Client: One feature stands out on this target, a type II toxin-antitoxin system toxin of the RelE/ParE family from Sphingomonadaceae: a tryptophan on a strand, beside helices rich in charge. I have a 90-residue minibinder aimed there. What does it do at that site?

Target: MRRVVWSERARADYLAAIRYFADDDPDAAERVGRAIHRTGEQLGEFSTGHPGRIIGTYEKSVQRFPYIIAYTLADNGRTVAILRVIHTSRDWREDESPG
Starting design: EKRRRRKRGRFFLRRILRAFFSEAVKNGPPKSLDELIEEFKEFLKDRGITISERDRKFVRVILRIFYFFFVEQGVSDPKEVVEAVLELLD

Predicted structure:
């Protein structure tokens, strides 16, 4: 089992994801927070993510929510270092054609 | 109006949570999120404070985040954790 650590930026991303829901739907805020946290913890058991957009990183989708956890493996695979929590629609886009 | 009432309620809620976290930090980390939640409920009861059902749900979110960073992730400065979670009330 790998140690899971969250970078300072990943913690800020986590707060921002929860904040997005918190005003209008506190129950959804709790659900998304739990889903993000659980997904990160599960990476400690099995690194099931796909190679990420940045070389040397991996990405794992958060089930039922449009978020991806970006991470790397450190300490010879003994540590999952979570780098970002990214909203798939708000935080990046596919190439936008002039149009 | 709804926006005005929510802003006013958040100011009050921020003050309550700041006071609570100040005491919780002195007592050391709780053993579980459920224990932290019960501590908050007792804090309100001891002071005769009532909050709305919506605010209770919001507090639960705040307490989960505090527990995650302070207890599970072991962030070394608990006051920075408190200020970060209270920003959710802005």
């Amino acid at each position: 089992m790998r140690r899971v650590v969250w970078s300072e930026r990943a913690r800020a991303d986590y707060l921002a994801a929860i904040r997005y829901f918190a005003d209008d739907d506190p129950d959804a805020a709790e659900r998304v927070g739990r889903a993000i946290h659980r997904t990160g913890e599960q990476l400690g058991e099995f690194s099931t993510g796909h190679p990420g957009r940045i070389i040397g990183t991996y990405e794992k989708s958060v089930q039922r929510f449009p978020y991806i956890i970006a991470y790397t493996l450190a300490d010879n695979g003994r540590t999952v270092a979570i780098l970002r929590v990214i909203h798939t629609s708000r935080d990046w886009r596919e190439d936008e054609s002039p149009g | 109006e709804k926006r005005r009432r929510r802003k006013r309620g958040r100011f009050f809620l921020r003050r309550i949570l700041r006071a609570f976290f100040s005491e919780a930090v002195k007592n050391g980390p709780p053993k579980s999120l459920d224990e932290l939640i019960e501590e908050f409920k007792e804090f309100l009861k001891d002071r005769g404070i009532t909050i709305s059902e919506r605010d209770r749900k919001f507090v639960r979110v705040i307490l989960r985040i505090f527990y995650f960073f302070f207890v599970e992730q072991g962030v070394s400065d608990p006051k920075e954790v408190v200020e970060a979670v209270l920003e959710l009330l802005d």

Consultant: The tryptophan is the target's W6, and the binder's third helix covers it with F68 and Q73. F68 also reaches the target's Y14 and H37, while its neighbor F69 lies against R11, Y14 and L15. Further along that helix, I65, V61 and F58 cover nonpolar parts of the target's helices, and K57 and R60 pair with the acids D27 and E30. The binder's fourth helix adds L88 and E87 near the target's R19. Keep in mind that all of this is computed, not measured: the structures and the verdicts on binding both come from a model's scoring of the interface.

Client: Start beside the tryptophan, then. Binder Q73, on helix 3, rests against the target's W6. What does Q73→W do?

Consultant: Predicted binding is weaker, so the starting design remains the working design. The model doesn't settle on a placement for W73, so its contacts can't be read. Tryptophan is much bulkier than glutamine, and it may simply not fit here.

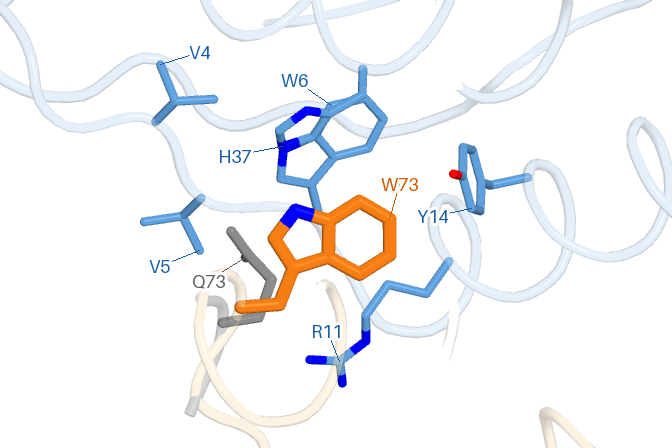
Close-up of Q73→W, with the old side chain in gray, the new one in orange and target residues including W6, Y14 and H37 in blue. The close-ups each come from a single predicted structure, whose polar contacts are dashed; a bond that most other predictions lack is treated as absent in the text.

Client: Next, a double variant. F58 on helix 3 covers the target's A22, and L88 on helix 4 covers L15 and R19. The substitutions are F58→G and L88→D.

Consultant: The predicted effect is negative, and neither change is kept. No reliable pose emerges. Both substitutions remove nonpolar surface, a likely cost, but the pair can't say which one matters more.

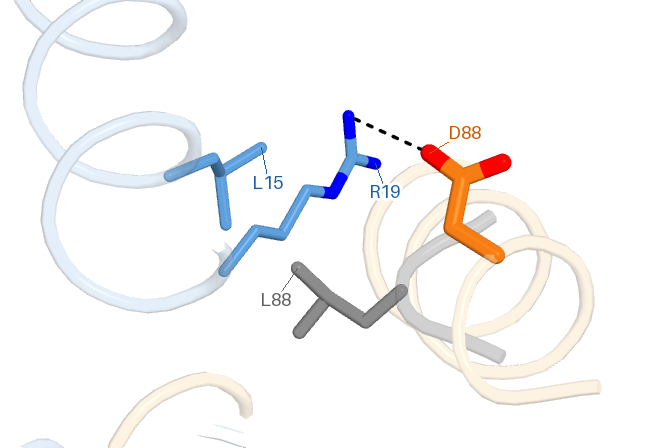
Close-up of L88→D with the target's L15 and R19.

Client: Another pair: R64→A on helix 3 and V75→A in the loop after it. R64 forms a salt bridge with the target's E30 while sitting near the like-charged R34. V75 only grazes R11.

Consultant: Predicted binding is weaker again, and the working design stays put. The new contacts are uncertain. Alanine at 64 can't reach or pair with E30 as arginine does, which may contribute, though V75→A came along with it.

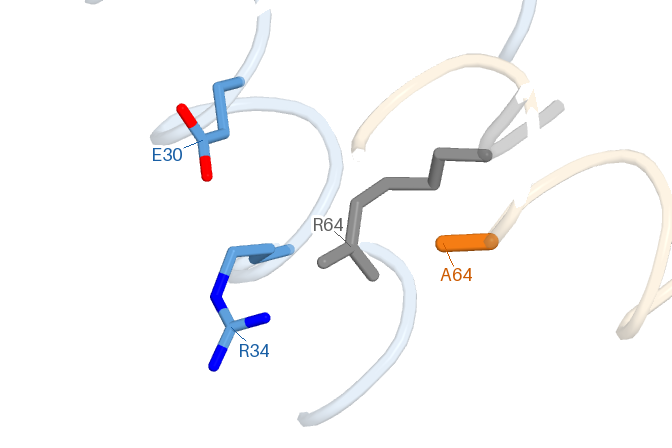
Close-up of R64→A with the target's E30 and R34.

Client: What about a residue away from the interface? E35, on helix 2, has no steady contact with the target. Try E35→D.

Consultant: The predicted effect is neutral, so the substitution isn't carried forward. D35 has no steady contact either, although binder F58 now also touches the target's P26. Keeping the same charge at a site off the interface probably changes little.

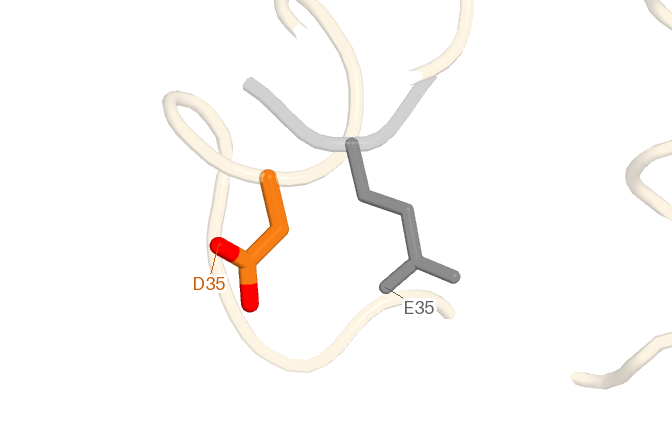
Close-up of E35→D, where no target residue is close enough to be drawn.

Client: Back to helix 3. V61 lies over the target's P26, A29 and E30. How does V61→A fare?

Consultant: It fares worse: predicted binding is weaker, and V61 stays. The model gives no trustworthy placement for A61. Alanine has less nonpolar surface to offer this patch, which would fit the result.

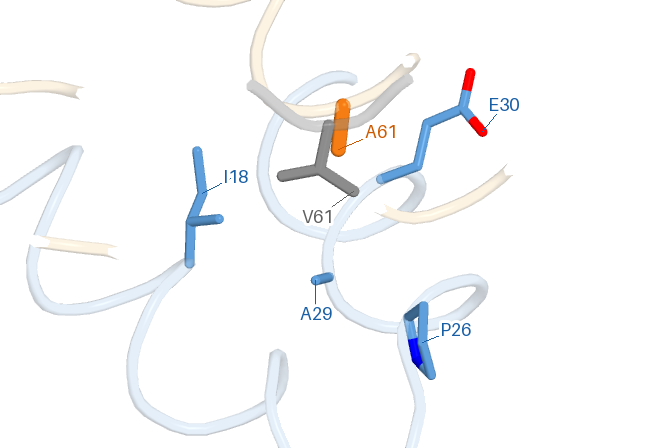
Close-up of V61→A with the target's I18, P26, A29 and E30.

Client: Consider R6→K with L88→Y. R6, in the loop before helix 1, has a salt bridge with the target's D24; L88 still covers L15 and R19.

Consultant: Predicted binding is essentially unchanged, and neither substitution is adopted. K6 loses its steady contact. Y88 touches I18, R19 and A22 and hydrogen-bonds to the backbone of I18. Elsewhere, binder E72 gains contact with H37 while F69 loses Y14. Gains and losses may offset each other, but the two substitutions can't be separated.

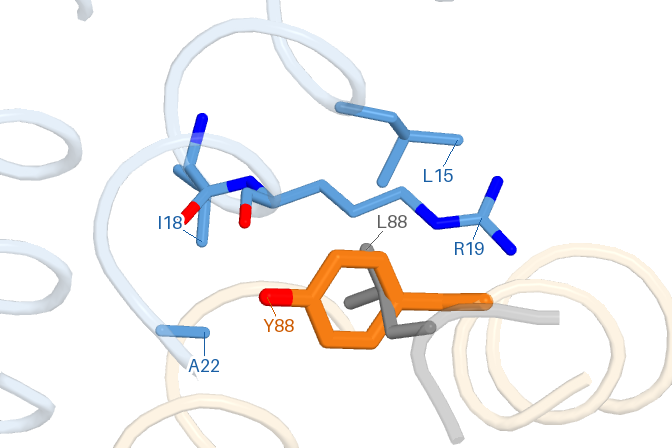
Close-up of L88→Y with the target's L15, I18, R19 and A22.

Client: F69, on helix 3, lies against the target's R11, Y14 and L15. What if it becomes glycine, F69→G?

Consultant: The predicted effect is negative, and F69 is retained. The pose is too uncertain to read. Glycine has no side chain to cover those three residues, so an uncovered patch is the probable reason.

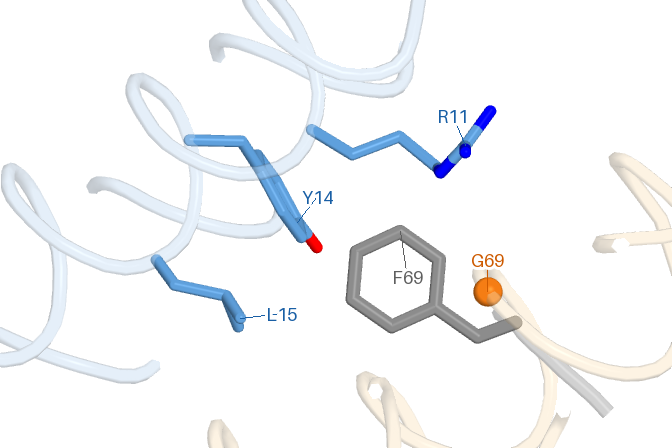
Close-up of F69→G with the target's R11, Y14 and L15.

Client: R54, near the start of helix 3, uses its side chain to hydrogen-bond to the backbone of the target's D23. Does R54→Y change anything?

Consultant: Not noticeably: predicted binding holds level, and the working design keeps R54. Y54 makes the same hydrogen bond and adds contact with P26, while binder Q73 gains a hydrogen bond to the backbone of W6. Tyrosine can also hydrogen-bond, which may be why the swap is tolerated.

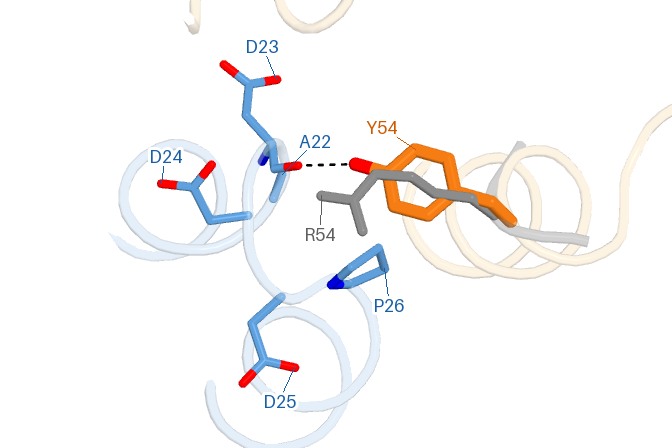
Close-up of R54→Y with target residues including A22, D23 and P26.

Client: Return to F58, which covers the target's A22. This time the variant is F58→N, alone.

Consultant: Predicted binding is weaker, and F58 remains. N58 has no dependable placement. A polar side chain is probably a poor match for the nonpolar A22.

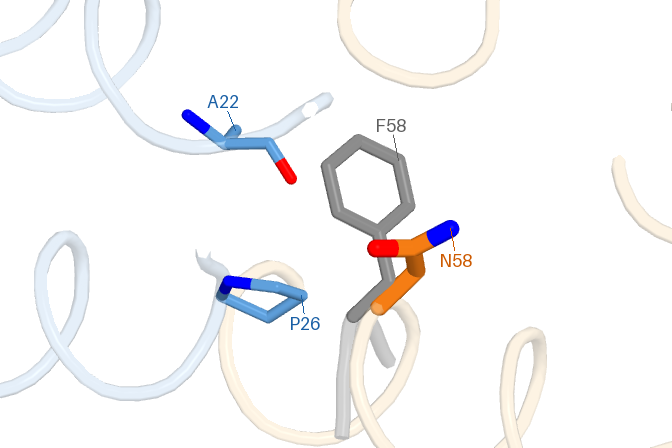
Close-up of F58→N with the target's A22 and P26.

Client: Now both neighboring aromatics at once, F68→L and F69→N. F68 touches the target's W6, Y14 and H37; F69 touches R11, Y14 and L15.

Consultant: The predicted effect is negative, so both phenylalanines stay. The model isn't sure how this variant sits. Two aromatic rings are gone from the center of the interface, a plausible cause, but the blame can't be divided between them.

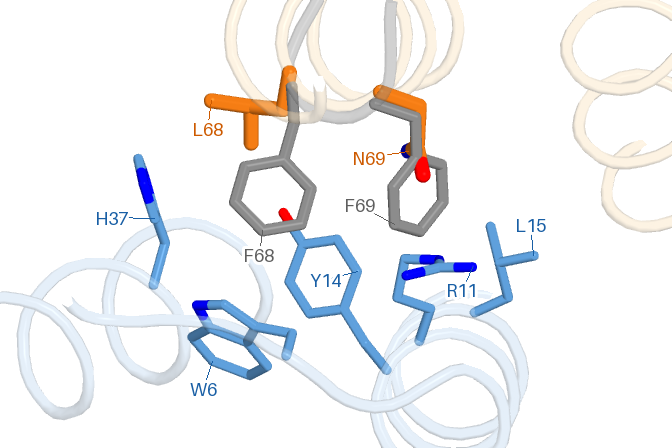
F68→L and F69→N laid onto the earlier design's pose, with the target's W6, R11, Y14, L15 and H37.

Client: A small one on helix 4: A84→S. A84 makes only slight contact with the target's L15.

Consultant: Predicted binding is much stronger, and this variant becomes the working design. The contacts don't explain why. S84 has no steady contact of its own. Binder Q73 gains a hydrogen bond to the backbone of W6, but the neutral R54→Y variant had that too, and R64 loses its salt bridge with E30.

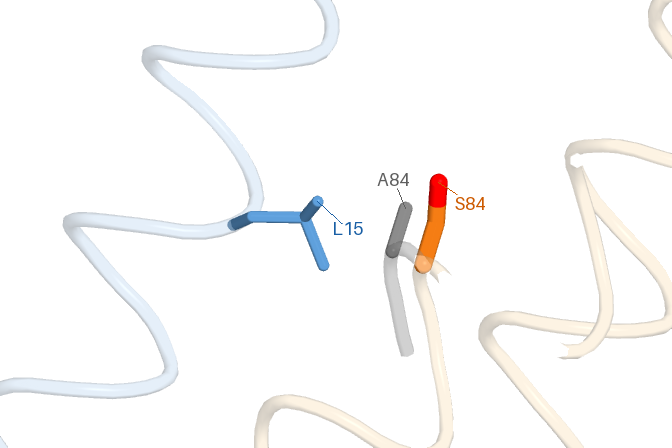
Close-up of A84→S with the target's L15.

Client: On that new background, take E87→K. E87, on helix 4, hydrogen-bonds to the target's R19 through its own backbone.

Consultant: Predicted binding is weaker, and E87 stays. K87 only grazes R19. This happens despite gains elsewhere: R6 forms a salt bridge with D23, and R64 regains contact and a salt bridge with E30. Binder V75 loses R11. Putting a positive lysine beside a positive arginine is a likely problem.

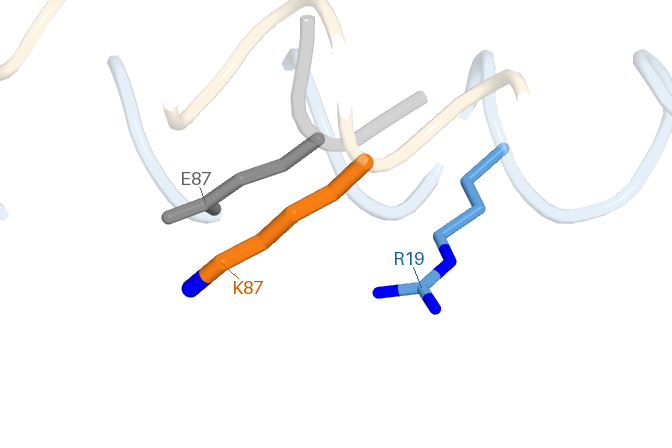
Close-up of E87→K with the target's R19.

Client: Another pair: F69→V, with D90→E at the end of the chain. F69 still covers the target's R11, Y14 and L15, and D90 brushes R19.

Consultant: Predicted binding is much weaker, and the working design doesn't change. No pose can be trusted. Valine is nonpolar but smaller than phenylalanine and has no ring, which may leave the patch poorly covered. D90→E can't be excluded as a contributor.

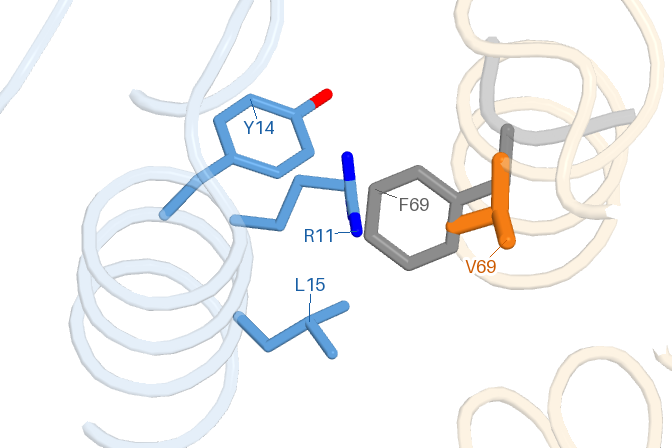
Close-up of F69→V with the target's R11, Y14 and L15.

Client: R64 again, now R64→M. In the current working design, R64 lies against the target's like-charged R34 and hydrogen-bonds to H37.

Consultant: The predicted effect is positive, and M64 is carried forward. It touches E30, G33 and R34. Methionine keeps a long side chain while removing the positive charge near R34, which probably helps.

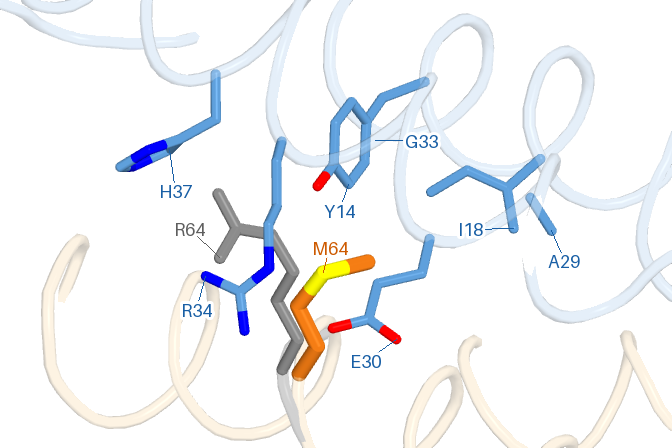
Close-up of R64→M with target residues including E30, G33, R34 and H37.

Client: And F58→L? F58 still rests on the target's A22.

Consultant: Predicted binding is stronger, so L58 joins the working design. It touches A22 just as phenylalanine did, so the contacts don't show where the gain comes from. Leucine is smaller but still nonpolar, and may suit the spot better.

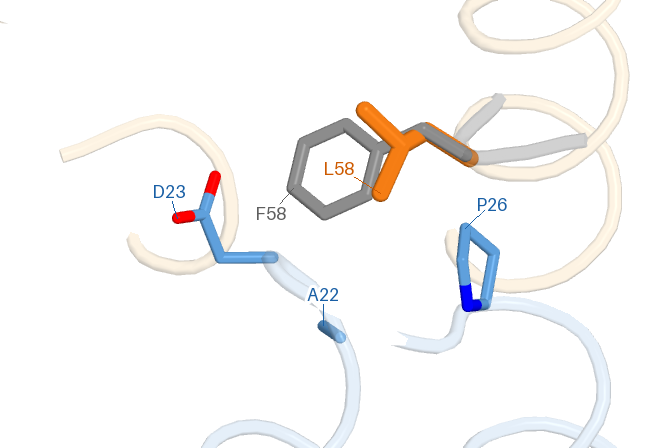
Close-up of F58→L with the target's A22, D23 and P26.

Client: Next, L88→I with D90→N. L88 now covers the target's I18, R19 and A22, while D90 has no steady contact.

Consultant: The predicted effect is positive, and both substitutions are kept. I88 holds I18 and R19 but not A22, and N90 brushes R19. Those contacts don't account for the gain, and neither substitution can claim it alone.

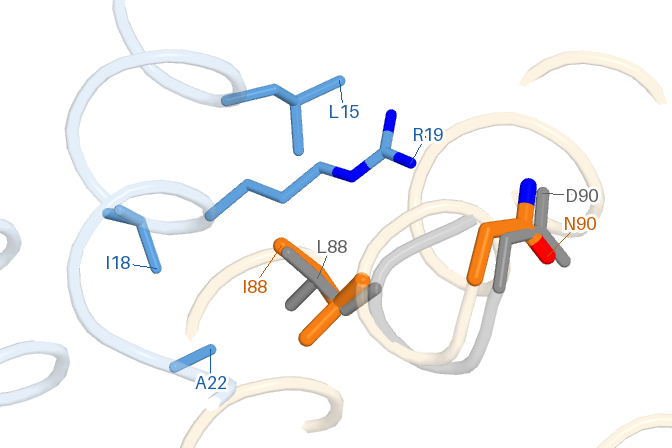
Close-up of L88→I and D90→N with the target's L15, I18, R19 and A22.

Client: What about reversing a charge? R10, on helix 1, has a salt bridge with the target's D23. The substitution is R10→E.

Consultant: Predicted binding is about level, and R10 stays. E10 sits near the like-charged D23, and binder E87 loses its salt bridge with R19. Those contacts would suggest a penalty, yet none appears, so the R10 salt bridge may contribute little.

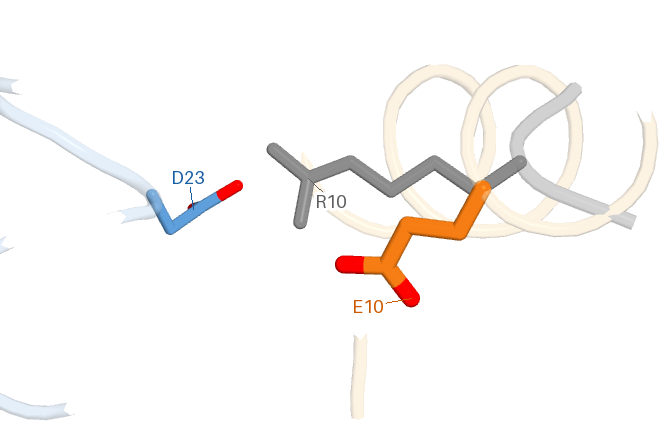
Close-up of R10→E with the target's D23.

Client: E87 once more, with E87→T. E87 now has both a backbone hydrogen bond and a salt bridge to the target's R19.

Consultant: The predicted effect is neutral, and the substitution is set aside. T87 still hydrogen-bonds to R19. R6 gains contact and a salt bridge with D23, and R60 gains a salt bridge with D27 and moves clear of R34. Threonine adds no positive charge next to R19, which may be why it's tolerated.

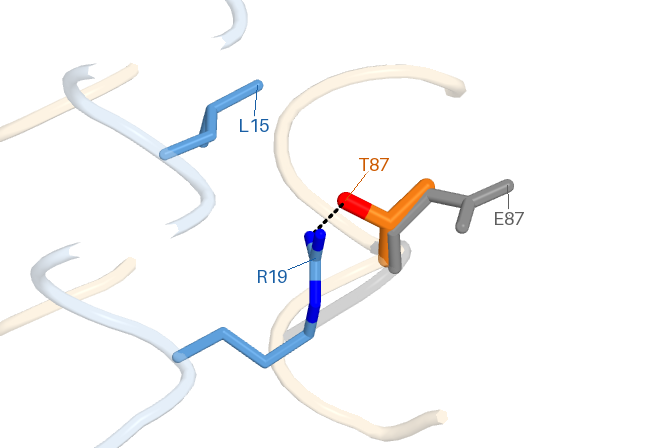
Close-up of E87→T with the target's L15 and R19.

Client: Then F68→M, on helix 3. F68 touches the target's W6, Y14 and H37.

Consultant: Predicted binding is much weaker, and F68 remains. M68 touches the same three residues, so the contact list doesn't explain the drop. Methionine is nonpolar but not aromatic, and losing the ring beside W6 and Y14 may be what counts.

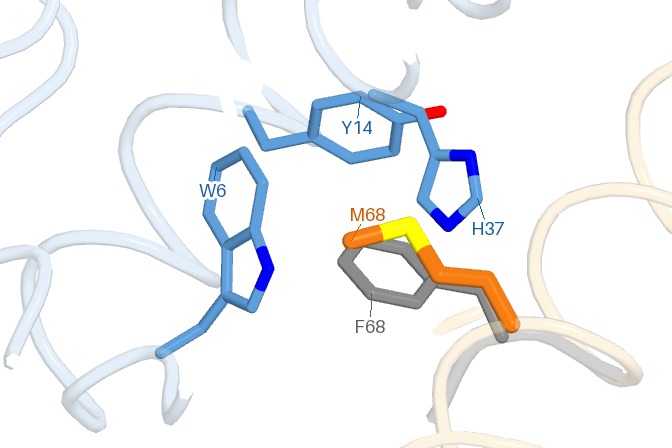
Close-up of F68→M with the target's W6, Y14 and H37.

Client: So which design stands as the overall best?

Consultant: The one carrying F58→L, R64→M, A84→S, L88→I and D90→N. Its predicted binding is much stronger than the starting design's.

Final design: EKRRRRKRGRFFLRRILRAFFSEAVKNGPPKSLDELIEEFKEFLKDRGITISERDRKLVRVILMIFYFFFVEQGVSDPKEVVESVLEILN

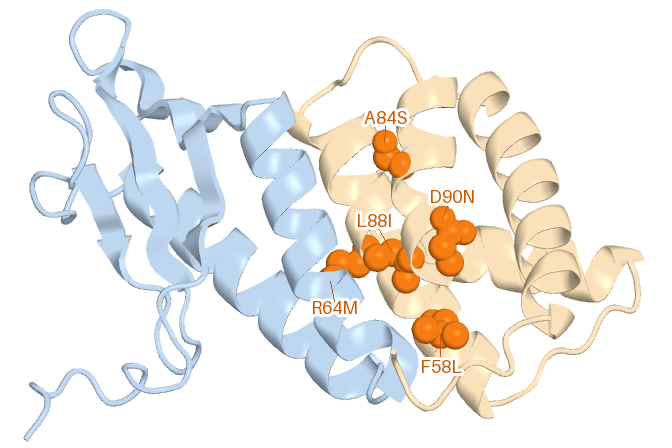
The whole final complex, with the target in pale blue, the binder in pale orange and the side chains that differ from the start as orange spheres.

Client: What does this target want from a binder?

Consultant: The predictions favor a third helix that keeps its nonpolar face. At its center, they favor phenylalanine at 68, against the target's W6, Y14 and H37; methionine there is much weaker, and leucine failed only alongside F69→N. They also favor phenylalanine at 69, over R11, Y14 and L15. Glycine alone is weaker there, while asparagine and valine were tried only in pairs.

Around that center, position 58 favors leucine over phenylalanine and disfavors asparagine, position 61 favors valine over alanine, and position 64 favors a long, uncharged methionine near R34. Glutamine suits position 73 better than tryptophan. On helix 4, a nonpolar residue at 88 looks sensible, but every test there came with a second substitution. Position 87 accepts glutamate or threonine beside R19, but not lysine. Serine at 84 brings a large predicted gain that remains unexplained.

Polar contacts at the edge seem more forgiving, since positions 10 and 54 both tolerate a swap. What to avoid, on these predictions, is trimming or adding polarity to the nonpolar face of helix 3, and placing positive charge against the target's arginines.